Designing a minibinder for a cyclic nucleotide-binding domain

A positively charged arginine stands beside a stretch of leucines and valines on the helical surface of the target, a cyclic nucleotide-binding domain-containing protein from Verrucomicrobiota. A 92-residue minibinder meets this surface mainly through its first two helices. Every structure and outcome here comes from a prediction model, with nothing measured in an assay.

Target sequence: MTEKVPTTEEFRAGNVIIRQGDHGRAFYVLEKGAVEVVKDDVVLNVLMFPGTIFGEVSAILGKPRTSCVRARMPTTVTKYEGIDLEALVSQHPEIAVKMLETLAGRLEHTTQKLTDSL

Starting binder: QTLEEVFERYGKEILKAWKIQAKNLKIYDEDLLILFLGLFLVKMYKYMKQGLSKEEAKQKILEYLAEETGISPDKWEKVAKIVFEKNGYDYN

Modelled complex:
Amino acid sequence: MTEKVPTTEEFRAGNVIIRQGDHGRAFYVLEKGAVEVVKDDVVLNVLMFPGTIFGEVSAILGKPRTSCVRARMPTTVTKYEGIDLEALVSQHPEIAVKMLETLAGRLEHTTQKLTDSL
Amino acid sequence: QTLEEVFERYGKEILKAWKIQAKNLKIYDEDLLILFLGLFLVKMYKYMKQGLSKEEAKQKILEYLAEETGISPDKWEKVAKIVFEKNGYDYN
Repeated sequence: MTEKVPTTEEFRAGNVIIRQGDHGRAFYVLEKGAVEVVKDDVVLNVLMFPGTIFGEVSAILGKPRTSCVRARMPTTVTKYEGIDLEALVSQHPEIAVKMLETLAGRLEHTTQKLTDSL
Repeated sequence: QTLEEVFERYGKEILKAWKIQAKNLKIYDEDLLILFLGLFLVKMYKYMKQGLSKEEAKQKILEYLAEETGISPDKWEKVAKIVFEKNGYDYN
């Protein structure tokens, strides 16, 4: 997969950035605005902090998009394409740090819920 | 903050989550798969930059995983090969 130059993209409220079921391999960094993560018509999360990464799981694992991401308001993102985890770790360490911190935080939360259920 | 520092901070939590999810008869979380791959790659590149061969680096990582979890290096190598291969990364 050939790495492409990152691009800035803008979306209006309601525009779809990632469509559930698509095979896109891009991930995004939220620069301004807010997005909703929606799966099977259920809003799972709202991302609103600049620097937040989304779309990374399917991009890194090469799997179909498991959710839809759409702009909740006018939104600016940076789009990254053609970057697998090896390239991310070796060539984009600042992005990799933010991505891995995000994943670790989600995993810690998931692990805590499992522990609480036991 | 460096990638190495991130993984030293979260490495034990990643391995704890691995044990818990396996205990529930189960399917590894995709976040966990990415974190495991990332942990392995970051440590491998670190050791290779220090002059170790790829095989020496992999062995040190397997020993680290074994020491932290009590699960043998051989078992960890089988896990790592599966995780790399199924996600399109070359373990060898």

All mutations are in the binder. Each variant is built on, and compared with, the best design so far, called the template.

1. What does Gly38 to Ile do in helix 2? The variant is more likely to bind, by the model. Glycine only grazes target Leu85, while isoleucine also reaches lightly toward Val89, Met99 and Leu100. It probably fills a hydrophobic gap, and it may steady the helix too. Elsewhere, binder Val6 gains target Leu100, though binder Tyr89 loses a hydrogen bond to the backbone of target Leu85. Ile38 joins the template.

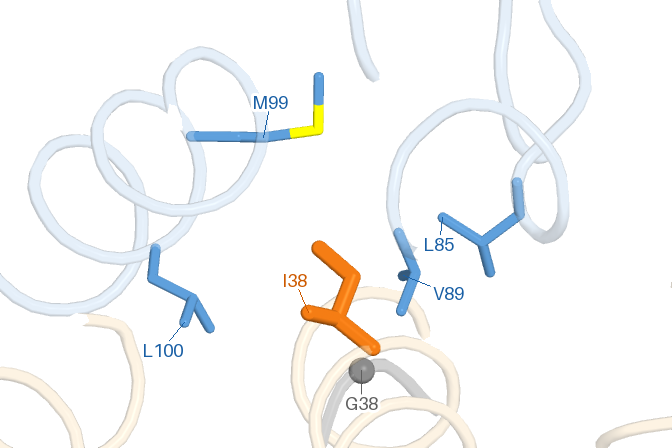
Gly38 to Ile beside target Leu85, Val89, Met99 and Leu100, with the old side chain gray, the new one orange and target residues blue. Throughout, dashed lines are the polar contacts of just the one model drawn; the text follows the consensus of the predictions, so the two can differ.

2. How do Leu3 to Met and Val6 to Arg in helix 1 fare alongside Tyr89 to Leu in the final loop? They are expected to hurt badly. In the template, Leu3 and Val6 cover target Ala96, Val97 and Leu100, and Tyr89 hydrogen-bonds to the backbone of target Ile60. The variant cannot be placed reliably on the target. A charge on a hydrophobic patch and a missing hydroxyl are both plausible causes.

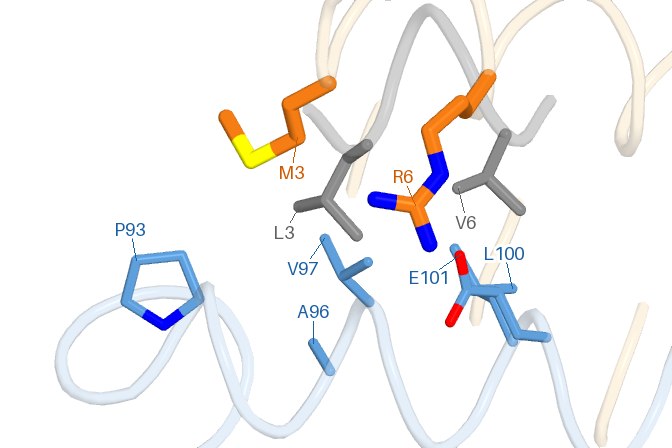
Leu3 to Met and Val6 to Arg, overlaid on the template's pose near target Ala96, Val97, Leu100 and Glu101.

3. What follows from Ile34 to Trp and Tyr45 to Arg in helix 2, with Tyr89 to Trp? By the model, binding becomes far less likely, and no dependable pose emerges. Ile34 nestles among target Val57, Ile60, Leu61 and Leu103, where tryptophan may be too large. Tyr45 lies against target Glu86 and Val89, so losing its ring could also matter.

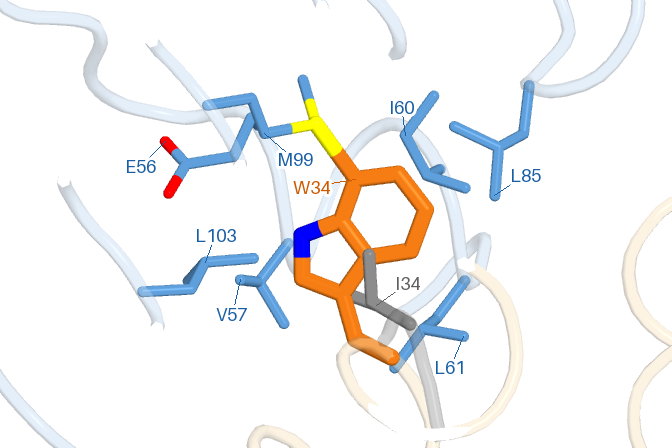
Ile34 to Trp among target Val57, Ile60, Leu61 and Leu103.

4. And Leu3 to Pro, paired with Tyr89 to Trp? This pair is expected to help. Proline, often tolerated at the start of a helix, keeps target Val97 and trades Ala96 for Pro93. Trp89 still rests on target Leu85 but lacks the hydrogen bond to Ile60. Neither can take sole credit, though Trp89 seems unlikely to explain the previous result alone. Both are carried forward.

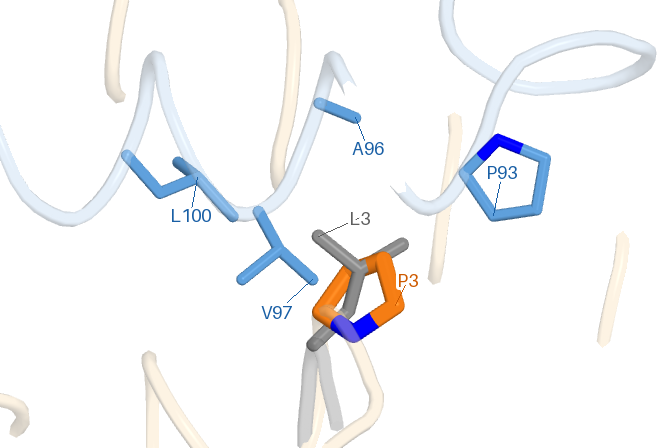
Leu3 to Pro next to target Pro93, Ala96 and Val97.

5. Does Ile20 to Glu, in helix 1, make a difference? Predicted binding is about the same. Isoleucine touches Leu118 at the very end of the target, whereas glutamate finds no lasting partner. That peripheral contact appears dispensable, and the template keeps Ile20.

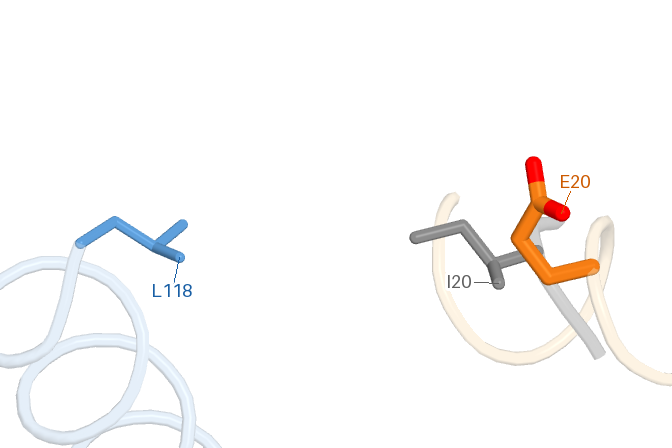
Ile20 to Glu near target Leu118.

6. What comes of Asp31 to Glu, Ile34 to Pro and Val42 to Ile, all in helix 2? The variant is much less likely to bind, by the model. Position 31 loses target Leu103 and its salt bridge to Arg106. Pro34 holds target Ile60 and Leu61 but gives up Val57 and Leu103, while Ile42 keeps target Val89. A proline within a helix may distort it, making Pro34 a suspect, though it is not tested alone.

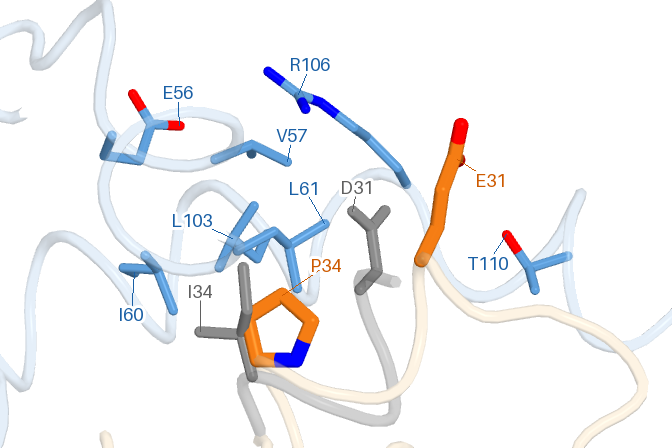
Ile34 to Pro and Asp31 to Glu facing target Val57, Ile60, Leu61, Leu103 and Arg106.

7. What about Asn87 to Tyr, in helix 4? The mutation is expected to hurt. Asparagine brushes target Leu61, and tyrosine makes no consistent contact here. So small a loss hardly explains the result; the larger side chain may fit this part of the binder poorly.

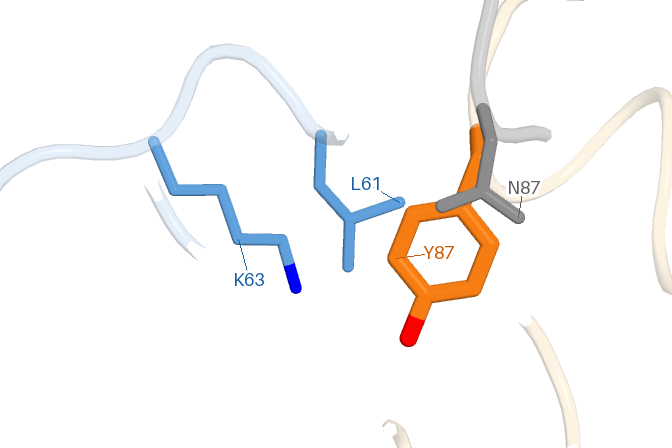
Asn87 to Tyr near target Leu61 and Lys63.

8. How does Leu39 to Lys fare in helix 2? The model rates it less likely to bind. Leucine leans on target Leu100, a contact lysine does not maintain. A charged side chain presumably suits this hydrophobic neighbor poorly.

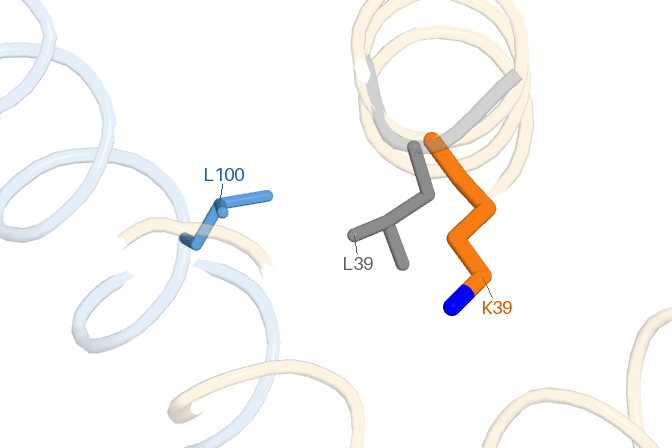
Leu39 to Lys beside target Leu100.

9. What happens when Asp31 to Glu, Ile34 to Met and Asn87 to Tyr come together? A large drop in predicted binding follows. Yet Glu31 preserves the salt bridge to target Arg106, Met34 keeps isoleucine's partners and adds target Glu56 and Met99, and Tyr87 now meets target Leu61. These contacts do not explain the drop. Tyr87 is unfavorable alone, and flexible methionine may fit less snugly than branched isoleucine.

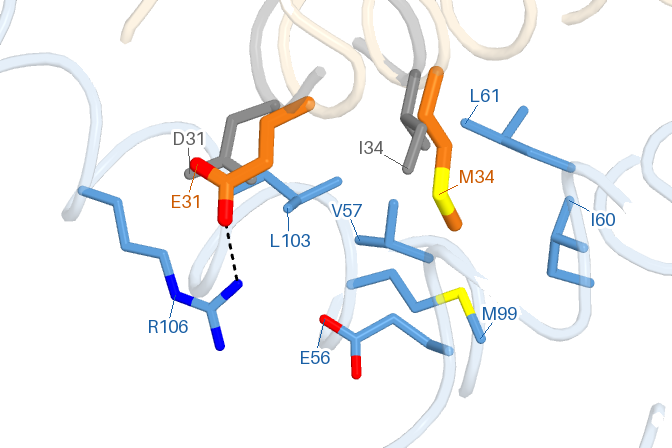
Ile34 to Met and Asp31 to Glu with target Glu56, Val57, Ile60, Leu61, Met99, Leu103 and Arg106.

10. What is the effect of Ile20 to Trp with Asn87 to Gln? Together they are expected to hurt. Trp20 loses target Leu118, while Gln87 sits more fully against target Leu61. Since losing Leu118 made no clear difference earlier, the cost may lie in tryptophan's bulk or in lengthening residue 87.

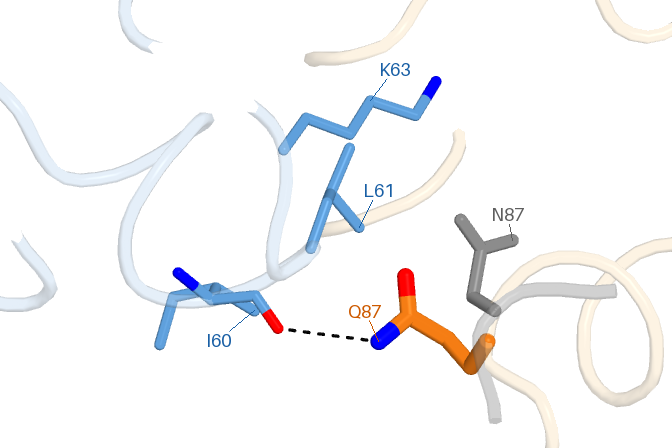
Asn87 to Gln near target Ile60, Leu61 and Lys63.

11. How does the template respond to Leu41 to Tyr and Val42 to Ile in helix 2, plus Trp89 to Tyr? It becomes more likely to bind, by the model. Tyr41 retains target Leu85 and Val89 and extends to Glu86, and Ile42 stays on target Val89. The restored binder Tyr89 regains its hydrogen bond to the backbone of target Ile60 and also presses against that residue. Fuller packing and this polar anchor may both contribute. All three enter the template.

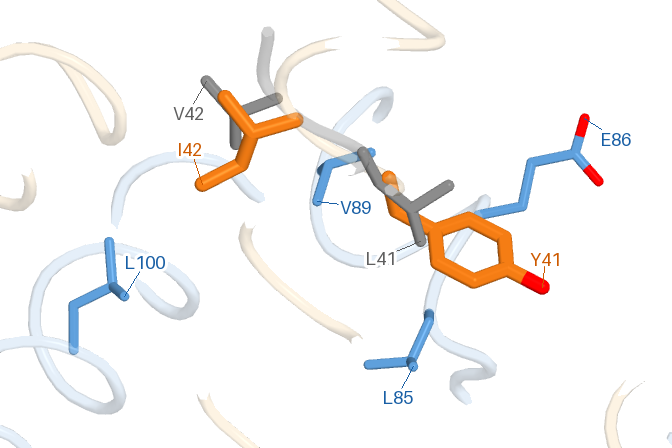
Leu41 to Tyr and Val42 to Ile against target Leu85, Glu86 and Val89.

12. What does Asp31 to Tyr do on its own? It is expected neither to help nor to hurt. Aspartate pairs with target Arg106 but lies near the like-charged Glu56. Tyrosine gives up both attraction and repulsion, lying instead across target Val57, Leu103, Arg106 and Leu107. The exchange seems to balance, and Asp31 stays.

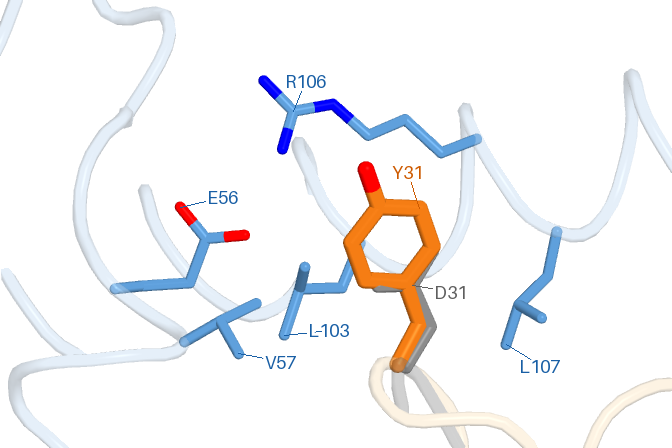
Asp31 to Tyr among target Glu56, Val57, Leu103, Arg106 and Leu107.

13. And Asp31 to Phe, together with Tyr41 to Trp? This variant is far less likely to bind, by the model. Phe31 trades the salt bridge for packing on target Val57, Leu103 and Arg106, much as tyrosine did. Trp41 keeps target Leu85, Glu86 and Val89. The contacts leave the result unexplained, though tryptophan's size or the absence of hydroxyls at these positions could matter.

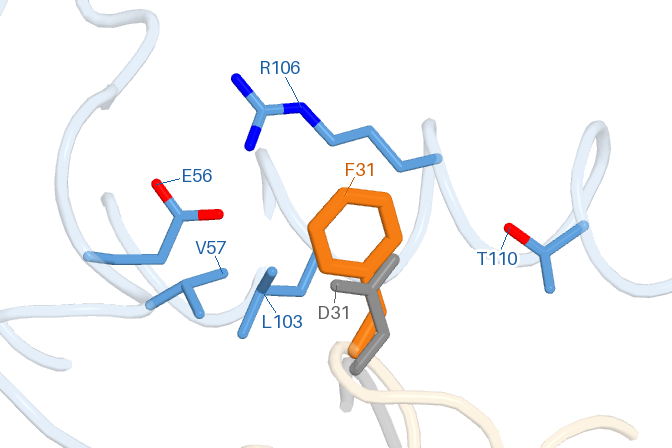
Asp31 to Phe near target Glu56, Val57, Leu103 and Arg106.

14. Where does Leu35 to Val, in helix 2, lead? The change is expected to hurt. Both side chains touch target Leu103, so no lost partner accounts for it. Valine is shorter and less suited to a helix, which may loosen the fit.

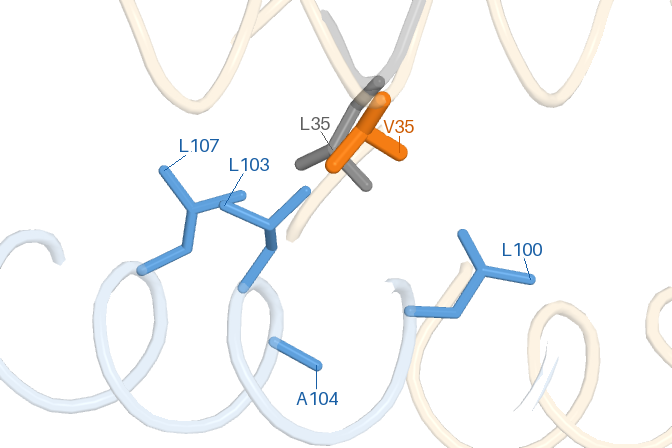
Leu35 to Val opposite target Leu100, Leu103, Ala104 and Leu107.

15. What results from Pro3 to Phe and Tyr10 to Leu in helix 1, with Ile38 to Phe? By the model, the chance of binding falls sharply. Phe3 swaps target Pro93 for Val89, and Leu10 keeps target Ala104. Phe38 spreads beyond target Met99 and Leu100 to Leu85, Leu88, Val89, Ala96 and Leu103. Touching more residues can mean crowding, and binder Val6 does lose target Val97, but no single mutation can be blamed.

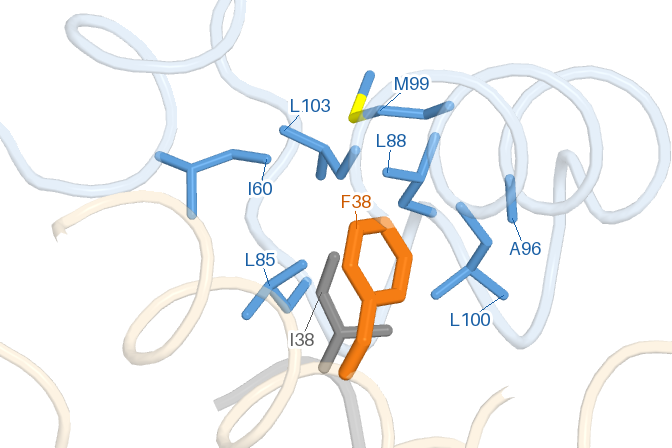
Ile38 to Phe amid target Leu85, Leu88, Ala96, Met99, Leu100 and Leu103.

16. How do Thr2 to Ser, just before helix 1, and Tyr45 to Leu compare with the template? The pair is less likely to bind, by the model. Serine grazes target Val97 as threonine does, and Leu45 keeps target Val89 and Ser90. With those partners unchanged, the cause is unclear; leucine may cover them less well than a broad ring.

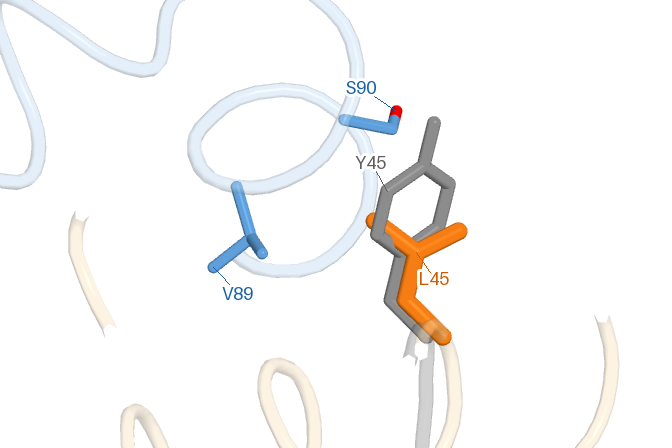
Tyr45 to Leu beside target Val89 and Ser90.

17. What does reversing a charge in helix 2, Glu30 to Arg, bring? The model finds it about as likely to bind. Glutamate touches target Leu61 and forms a salt bridge with Lys63. Arginine instead rests on target Val57 and hydrogen-bonds to Thr66, apparently an even trade. The template keeps Glu30.

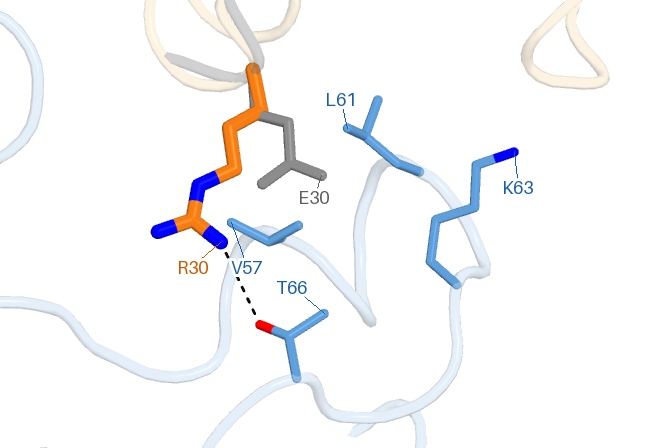
Glu30 to Arg near target Val57, Leu61, Lys63 and Thr66.

The best design overall is variant 11, which the model places confidently and finds far more likely to bind than the starting binder. Its net mutations are Leu3 to Pro, Gly38 to Ile, Leu41 to Tyr and Val42 to Ile.

Final binder: QTPEEVFERYGKEILKAWKIQAKNLKIYDEDLLILFLILFYIKMYKYMKQGLSKEEAKQKILEYLAEETGISPDKWEKVAKIVFEKNGYDYN

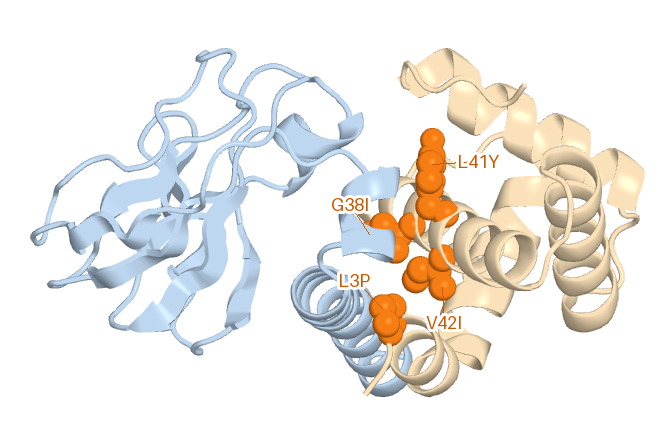
The whole final complex, with the target pale blue, the binder pale orange and side chains that differ from the start as orange spheres.

The predictions favor a hydrophobic face of medium-sized side chains on binder helix 2. Ile34 fits against target Val57, Ile60 and Leu61, Leu35 against Leu103, and Ile38 against Met99 and Leu100, with binder Leu39 best kept nonpolar. Binder Tyr41, Ile42 and Tyr45 cover the target's Leu85 to Ser90 stretch, while Pro3 and Val6 meet the patch around target Val97. Binder Tyr89 offers a hydrogen bond to the backbone of target Ile60. Several of these preferences rest on combined mutations and are less certain.

The rim appears more forgiving: binder position 20 accepts glutamate, and either salt bridge at positions 30 and 31 can be traded for other contacts without clear predicted change. The predictions argue against a charge at 39, valine at 35 and a larger residue at 87. More tentatively, they disfavor arginine at 6, replacing Ile34 or Tyr45, and oversized rings at 38 or 41, even when these touch as much of the target or more.